Interviewer: A loop lysine sits at the center of this site on a thioesterase from Gammaproteobacteria, and the binder is an antibody Fv.

The target is: MVDLIALQALYDAEISLVEPMQLKVVSFVDDSLTVRAPLECNKNHHGTAFGGSLYCGLLLAGWGHVHLLLEEAGLKADIVVSKAEIKYRLPVAQDFEAYTVAPKAEFKQRFLEGVGKKGRGKLELTSRVDVDGKQAAALKVQFTVY

The starting design is: VH: QVQLVQSGAEVKKPGSSVKVSCKASGGSISTGRLSWVRQAPGQGLEWMGWIVPKINVTNYAQKFQGRVIITADESSNTAYMELNSLKSEDTAVYYCAKGEYLSTSSGYYYSLVDLAIWGQGTMVTVSS VL: DIVLTQTPLSLPVSLGDQASISCRSSQSLVRSYGNTDLHWYLQKPGQSPKLLIYKVSNRFSGVPDRFSGSGSGTDFTLKISRVEAEDLGVYFCSQESRSNRITFGAGTKLELK

Here is the predicted structure of the unmutated complex.
Amino acid sequence: MVDLIALQALYDAEISLVEPMQLKVVSFVDDSLTVRAPLECNKNHHGTAFGGSLYCGLLLAGWGHVHLLLEEAGLKADIVVSKAEIKYRLPVAQDFEAYTVAPKAEFKQRFLEGVGKKGRGKLELTSRVDVDGKQAAALKVQFTVY
Amino acid sequence: QVQLVQSGAEVKKPGSSVKVSCKASGGSISTGRLSWVRQAPGQGLEWMGWIVPKINVTNYAQKFQGRVIITADESSNTAYMELNSLKSEDTAVYYCAKGEYLSTSSGYYYSLVDLAIWGQGTMVTVSS
Amino acid sequence: DIVLTQTPLSLPVSLGDQASISCRSSQSLVRSYGNTDLHWYLQKPGQSPKLLIYKVSNRFSGVPDRFSGSGSGTDFTLKISRVEAEDLGVYFCSQESRSNRITFGAGTKLELK
Repeated sequence: MVDLIALQALYDAEISLVEPMQLKVVSFVDDSLTVRAPLECNKNHHGTAFGGSLYCGLLLAGWGHVHLLLEEAGLKADIVVSKAEIKYRLPVAQDFEAYTVAPKAEFKQRFLEGVGKKGRGKLELTSRVDVDGKQAAALKVQFTVY
Repeated sequence: QVQLVQSGAEVKKPGSSVKVSCKASGGSISTGRLSWVRQAPGQGLEWMGWIVPKINVTNYAQKFQGRVIITADESSNTAYMELNSLKSEDTAVYYCAKGEYLSTSSGYYYSLVDLAIWGQGTMVTVSS
Repeated sequence: DIVLTQTPLSLPVSLGDQASISCRSSQSLVRSYGNTDLHWYLQKPGQSPKLLIYKVSNRFSGVPDRFSGSGSGTDFTLKISRVEAEDLGVYFCSQESRSNRITFGAGTKLELK
């Protein structure tokens, strides 16, 4: 059983940008983590979402997902980003949600087995921000745990 | 709350094997992870390994690698520890112990804490 | 593996005394985000170990407030403000902060003078 209140508390306590972004955990359903941020405190000079805020929201959705996978499995490891690639496709002129795409079951299992047996593992996650059903931004991140 | 009940004491000869069971009640064996810990007479605690039953992943202490097998059977809500090639120095009480989600700070969130709930122990005596 | 060194190994007390037990780790137990999985157990004669304090300073359910834990990094302390007869036994520290491998201190026997 995952604890979204605990994830929010962890974000608030340990990640300095969460508070000024007003980043909130929304849901973890069907192996997909969703976080939300308001536009107002995340604007660029054009009045749309700052690309840095989109990146951080997308990254923290992925990071939070890995954290929840480890917690559910009873495994303890530090999570770092080893690679990240973002694509910006549409401006975001509203409050936004970043959600992870469910990883394939085989990759998730191999990751958890690696962490459990070797204390190390890598998992690639994709996260997205959509506007009107279209992809506005997407982040592909390789997380390394140790 | 979760309770862990272990199988009874055993007397074994050197070179043989022992398999100790640990049955959970009041909760599932498969939540979190379950460890085996032993204690030789008059000695301290020694972690042997754990299993994450949900994903069937084990981690063994180096000292026991190759001699210990930890398994779990979700249908019977029971975990097992098998120790092979027994020696006299394996004489000990063997405990199972389970992790539990516990609140931290003022109770604002929960975190997994291993070895929170312990079985009653199983004495295994290895003698000629 | 991380070595935990407990001192003293034996602690004679009179009932009502303050008691203090040290656990020193060979490496820092602090993980990212301030997590420190250092725990304390009491094993009374003839019984299984029981969890007393988890994550340095959190009392487990049913543990009296005369027990307190503190410390950071490599140095940790369990204190009993007024020892009672039911507190006698062997105290162990344990860690699970890295590699998901668990180690214990050698134990501290709290006993009457």

How do they meet?

Designer: The structures, and whether a change strengthens, weakens or preserves binding, are computed rather than measured. Numbering is sequential along each chain; I label antibody residues heavy or light, and the rest are the target's. That lysine, Lys76, forms salt bridges with light Asp37 and light Glu96, while the heavy chain reaches neighboring helices.

Interviewer: True or false: with heavy Gly107Arg/light Glu96Asp, the antibody is predicted to bind less well than at the start.

Designer: False; predicted binding improves, and both replacements are kept. Heavy Arg107 forms a salt bridge with Glu14, where glycine had no steady contact. The shorter light Asp96 keeps the bridge to Lys76 and also packs against it, though light Arg98 loses its bridge to Asp78. Either replacement could explain the gain.

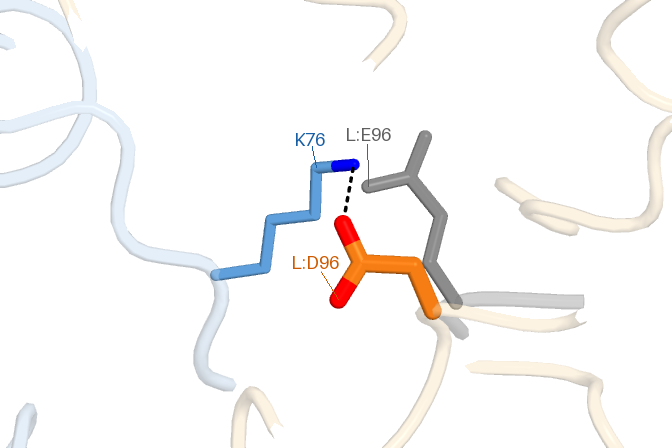
Light Glu96Asp beside target Lys76, with the old side chain gray, the new one orange and target residues blue. Dashes in these pictures mark polar contacts in a single prediction; the text goes by what most predictions agree on, which may be fewer bonds.

Interviewer: Is the heavy Ser105Ala/heavy Tyr108Gly variant worse than the best design so far?

Designer: No, they're comparable in predicted binding, and neither replacement is kept. These CDR-H3 positions have no steady target contact before or after, which probably explains why even losing a ring matters little.

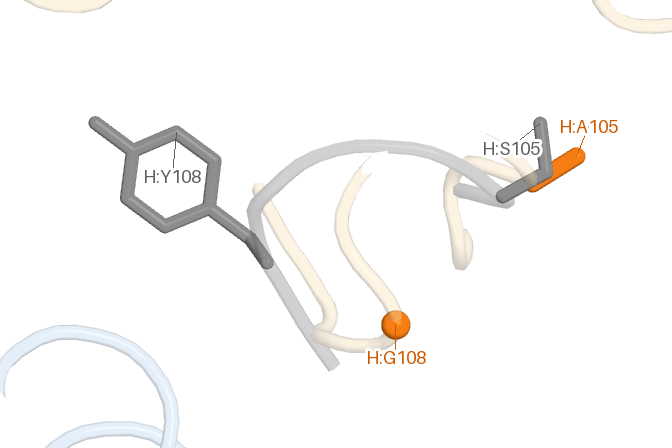
Heavy Ser105Ala/heavy Tyr108Gly, with the old binder laid onto the new pose and no target residue close enough to draw.

Interviewer: Assess whether heavy Thr31Phe/light Asp96Asn damages binding.

Designer: It does; predicted binding suffers badly, and the antibody cannot be placed reliably. Heavy Thr31 in CDR-H1 lay against Met1, and light Asp96 paired with Lys76. Neutralizing that acid may hurt, but so may the bulky phenylalanine.

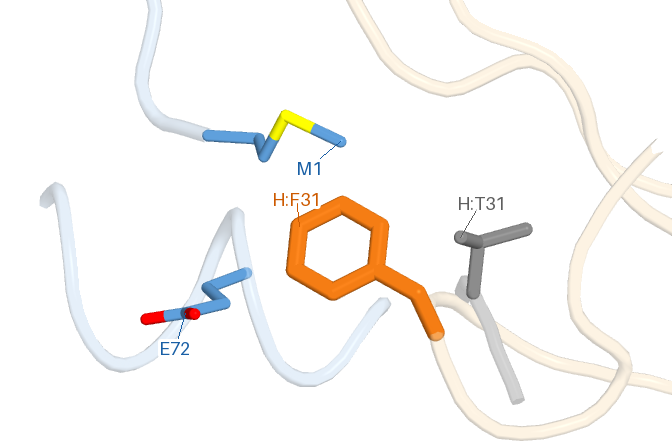
Heavy Thr31Phe with target Met1 and Glu72.

Interviewer: I need a binder at least as good as the best design so far. Does light Asp37Glu/light Ser99Val clear that bar?

Designer: No, it is predicted to fall short. Light Val99 in CDR-L3 meets Lys76, Ala77 and Val115, where serine only grazed Gly116 and Gly119. But light Glu37 in CDR-L1 touches Lys76 without the former salt bridge, and heavy Arg107 loses its bridge to Glu14. The acid's length may matter as well as its charge.

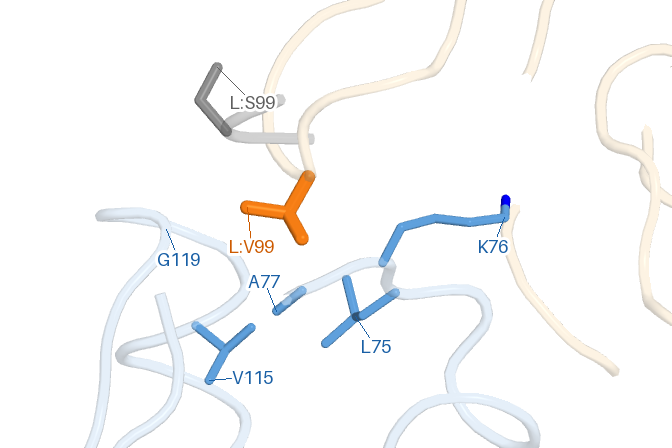
Light Ser99Val with target Lys76, Ala77 and Val115.

Interviewer: Would light Ser32Arg/light Ser99Gly be a step backward?

Designer: Yes, modelled binding worsens. Light Ser32 hydrogen-bonded to Asp78 through both backbone and side chain; arginine merely rests against it, despite the opposite charge. Light Gly99 only brushes Lys76. The lost hydrogen bonds are a plausible cause.

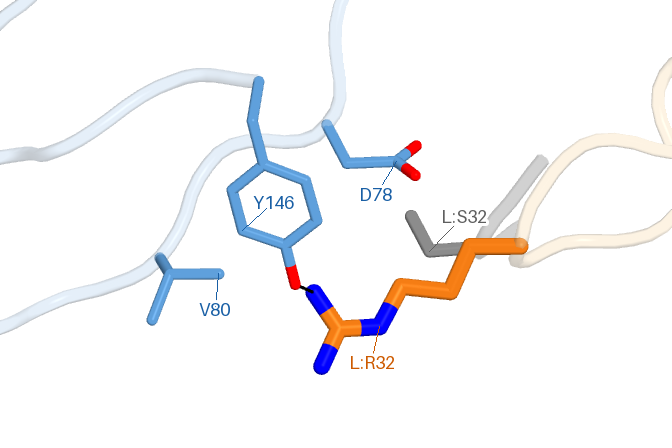
Light Ser32Arg with target Asp78, Val80 and Tyr146.

Interviewer: True or false: heavy Thr31Trp/light Ser99Leu falls behind the best design so far.

Designer: False; it is expected to bind about as well, and isn't adopted. Heavy Trp31 keeps the contact with Met1 and adds Glu72, while light Leu99 still only skims the target. Heavy Gly32 gains a backbone hydrogen bond to Glu72, but heavy Tyr109 leaves Ala6. The added contacts bring no clear benefit.

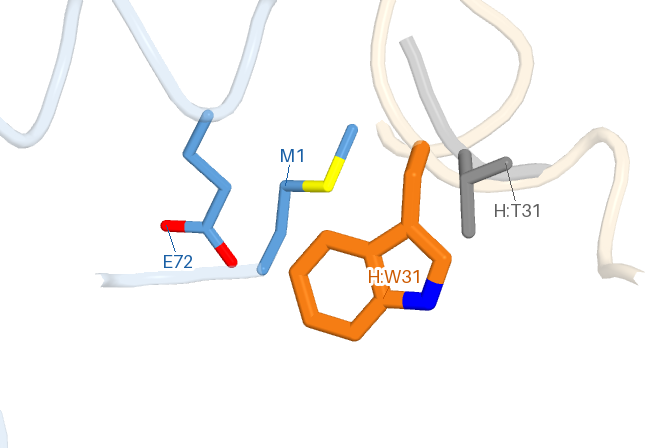
Heavy Thr31Trp with target Met1 and Glu72.

Interviewer: Is the light Asp96Glu/light Asn100Trp variant worse at binding?

Designer: Yes, far worse in the prediction, with no trustworthy arrangement of the complex. Light Asn100 in CDR-L3 sat against Leu75 and Lys76 and hydrogen-bonded to the lysine's backbone. Since the starting design accommodates light Glu96, I suspect tryptophan is too large here.

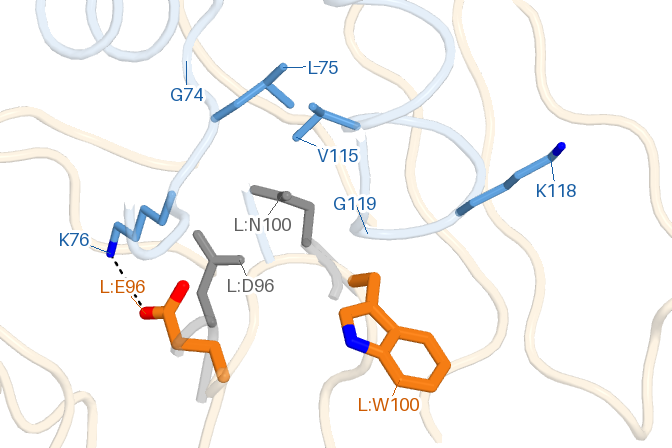
Light Asp96Glu/light Asn100Trp with target Leu75, Lys76 and Val115.

Interviewer: Assess whether heavy Gly32Glu/light Tyr33Trp harms binding.

Designer: It does; computed binding drops sharply. Heavy Gly32 lightly touched Glu72, Ala73 and Gly74, whereas glutamate finds no steady partner, perhaps repelled by Glu72. Light Trp33 keeps tyrosine's contacts with Glu14 and Trp63 but loses Leu10. The backbone hydrogen bond from heavy Thr58 to Lys117 also goes.

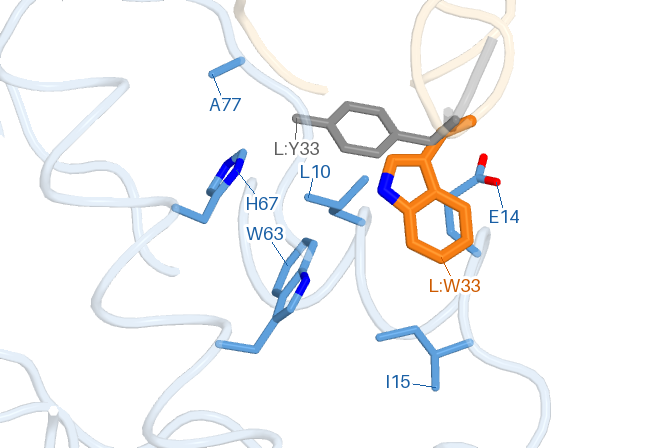
Light Tyr33Trp with target Leu10, Glu14 and Trp63.

Interviewer: Does heavy Val57Tyr/light Arg31His/light Tyr33Glu meet the standard of the best design so far?

Designer: No, it is predicted to fall far short, and its placement is too uncertain to read contacts. Heavy Val57 lay against Glu113, light Arg31 bridged to Asp78, and light Tyr33 covered Leu10, Glu14 and Trp63. An acid seems ill suited to that greasy, partly acidic patch, but any of the three could contribute.

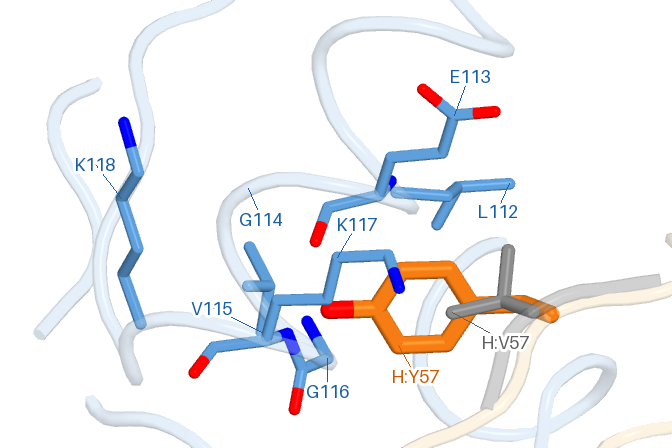
Heavy Val57Tyr, with the variant laid onto the earlier design's pose, near target Glu113, Gly116 and Lys117.

Interviewer: Would heavy Arg33Ile/light Tyr33Phe/light Ser99Val set the binder back?

Designer: Yes, predicted binding worsens greatly. Heavy Ile33 touches Gly74 but cannot make arginine's hydrogen bond to its backbone. Heavy Trp50 loses Leu75 and Gly116, and heavy Ile55 its bond to Gln109. Light Phe33 keeps tyrosine's contacts and light Val99 reaches Val115 and Gly116, so the heavy-chain losses look more telling, whichever replacement causes them.

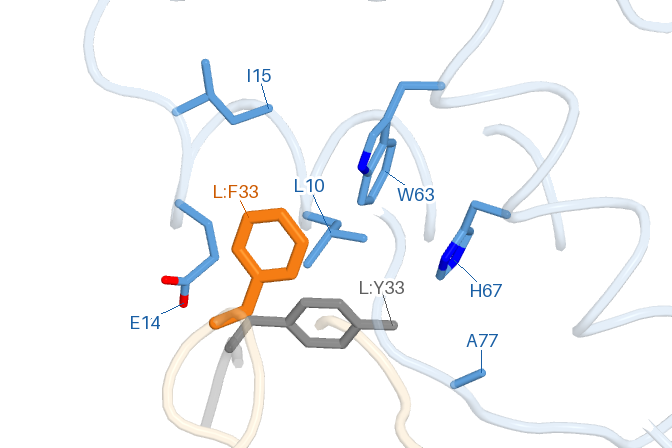
Light Tyr33Phe with target Leu10, Glu14 and Trp63.

Interviewer: True or false: with heavy Tyr109Trp/light Asp96Gly, the antibody no longer matches the best design so far.

Designer: True, it is expected to bind much less well. The ring at heavy 109 shifts from Ala6 to Ala9 and Leu10, while glycine at light 96 gives up the salt bridge to Lys76. Heavy Asp114 pairs with that lysine instead, apparently without making up the loss; heavy Thr58 also loses its bond to Lys117, and heavy Arg107 its bridge to Glu14.

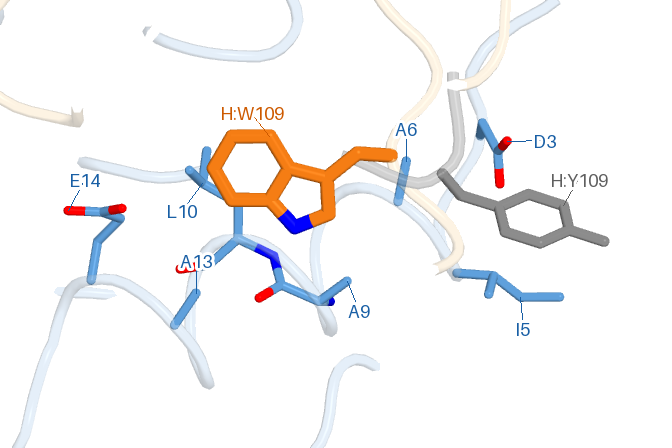
Heavy Tyr109Trp with target Ala6, Ala9 and Leu10.

Interviewer: Is the heavy Tyr101Asn/light Tyr33Arg variant a poorer binder?

Designer: Yes, much poorer as modelled. Heavy Tyr101 in CDR-H3 touched Met1 and hydrogen-bonded to the Glu71 backbone; the shorter asparagine does neither. Light Arg33 keeps Leu10 and Glu14 but loses Trp63, and backbone bonds from heavy Thr58 and light Ser32 disappear. Either missing ring could matter.

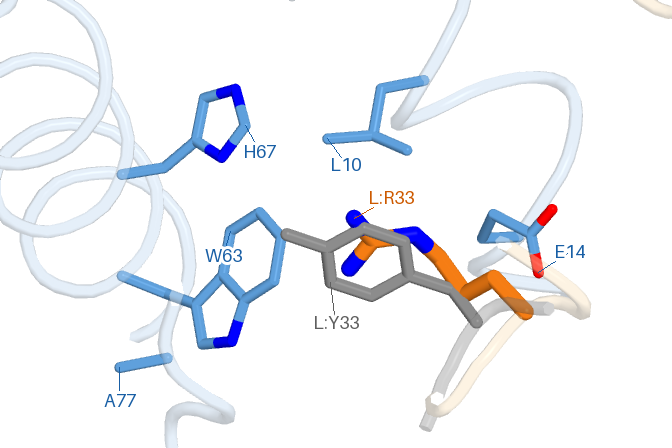
Light Tyr33Arg with target Leu10, Glu14 and Trp63.

Interviewer: Assess whether heavy Gly32Glu/heavy Leu112Phe damages binding.

Designer: It does, severely by prediction, leaving no dependable model of the complex. Heavy Leu112 in CDR-H3 rested on Gly74, and heavy Gly32 lay close by. Both variants carrying heavy Glu32 fare badly, which casts suspicion on the acid without clearing phenylalanine.

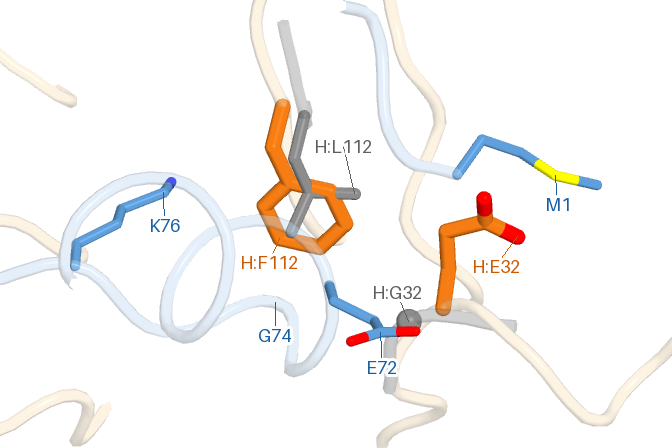
Heavy Gly32Glu/heavy Leu112Phe with target Glu72, Gly74 and Lys76.

Interviewer: I need a binder that at least matches the best design so far. Does heavy Tyr109Trp/light Tyr33Arg clear that bar?

Designer: No, predicted binding falls short. Heavy Trp109 adds Ala9 and Leu10 to its contact with Ala6, and light Arg33 keeps tyrosine's partners, so local packing doesn't explain it. The cost may lie elsewhere, as heavy Thr58 again loses its bond to Lys117 and heavy Arg107 its bridge to Glu14.

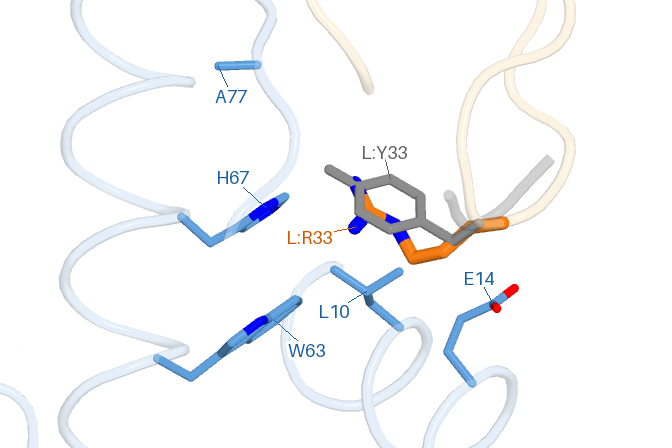
Light Tyr33Arg with target Glu14, Trp63 and His67.

Interviewer: Would heavy Arg33Thr/heavy Ser105Ala/light Tyr33Phe be a step backward?

Designer: Yes, computed binding worsens. Light Phe33 preserves the ring's contacts and heavy Ala105 has no steady ones, but heavy Thr33 loses the hydrogen bond to Gly74. Heavy Thr58 and heavy Asn59 lose their bonds to Lys117 and Gly116, despite new links to Lys76 elsewhere. Heavy Arg33 may help seat CDR-H2.

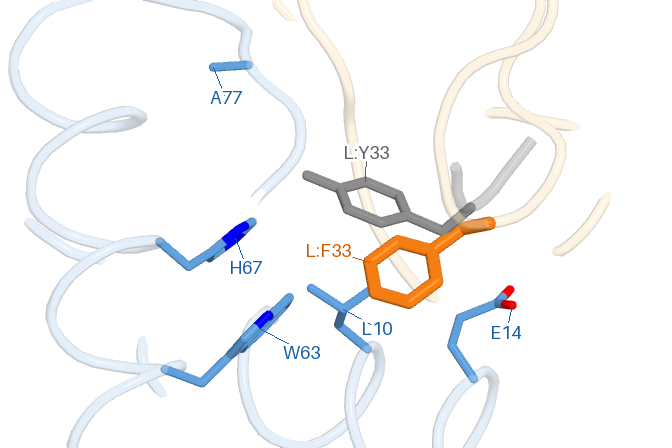
Light Tyr33Phe with target Leu10, Trp63 and His67.

Interviewer: True or false: heavy Val52Ala/heavy Arg107Ser/light Asn100Gln trails the best design so far.

Designer: False; it is predicted to bind better, and all three are kept. Light Gln100 retains the bond to the Lys76 backbone and now packs against Gly116. Heavy Ala52 eases off Ala73 as heavy Ile55 meets it, and heavy Val57 gains Gly116, suggesting a better fit. Heavy Ser107 drops the Glu14 bridge, which appears dispensable here.

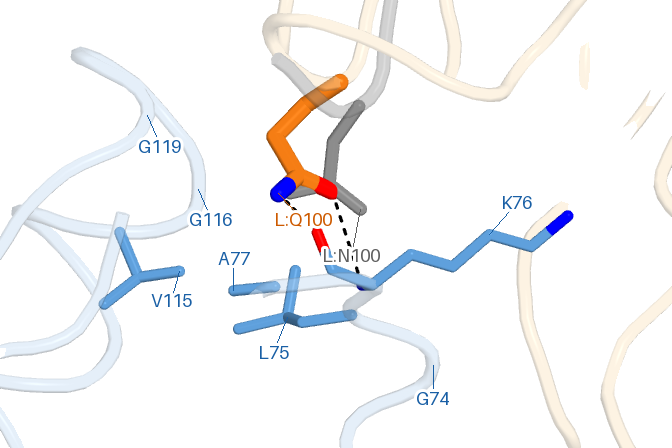
Light Asn100Gln with target Leu75, Lys76 and Gly116.

Interviewer: Is the heavy Leu112Trp/light Tyr33Phe variant worse than that design?

Designer: No, its predicted binding is better, and both are kept. Heavy Trp112 retains leucine's contacts with Gly74 and Lys76 and adds a backbone hydrogen bond with Glu71. Light Phe33 regains Leu10 alongside Glu14 and Trp63, and heavy Tyr101 gains contacts with Glu71 and Glu72. Together these seem to outweigh the lost Lys76 bridges from heavy Asp114 and light Asp96.

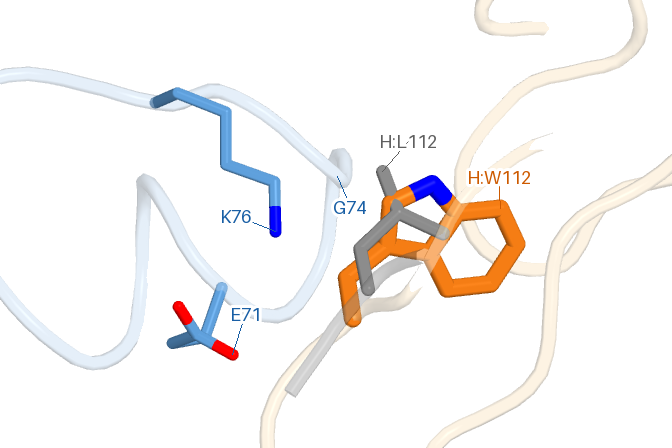
Heavy Leu112Trp with target Glu71, Gly74 and Lys76.

Interviewer: Which design is best overall?

Designer: That one, with a confidently modelled interface and far better predicted binding than the start. It carries heavy Val52Ala/Gly107Ser/Leu112Trp and light Tyr33Phe/Glu96Asp/Asn100Gln.

Its sequence is: VH: QVQLVQSGAEVKKPGSSVKVSCKASGGSISTGRLSWVRQAPGQGLEWMGWIAPKINVTNYAQKFQGRVIITADESSNTAYMELNSLKSEDTAVYYCAKGEYLSTSSSYYYSWVDLAIWGQGTMVTVSS VL: DIVLTQTPLSLPVSLGDQASISCRSSQSLVRSFGNTDLHWYLQKPGQSPKLLIYKVSNRFSGVPDRFSGSGSGTDFTLKISRVEAEDLGVYFCSQDSRSQRITFGAGTKLELK

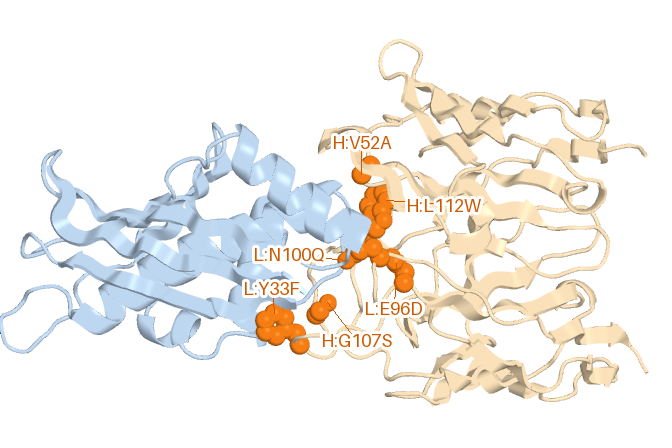
The whole final complex, with the target pale blue, the binder pale orange and side chains that differ from the start as orange spheres.

Interviewer: What does this target want from a binder?

Designer: Replacements come in groups, so individual preferences are inferred. Around Lys76, the predictions favor short acids at light 37 and 96, an amide at light 100 to bond with the backbone, and tryptophan at heavy 112. They favor serine at light 32 for Asp78, and phenylalanine or tyrosine at light 33 against Leu10, Glu14 and Trp63. They also favor keeping heavy Arg33 on Gly74, heavy Tyr101 on Glu71, and CDR-H2 seated from Gln109 to Lys117. They argue against an acid at heavy 32, a bulky ring at light 100, a neutral residue at light 96, and extra packing gained at the expense of backbone hydrogen bonds.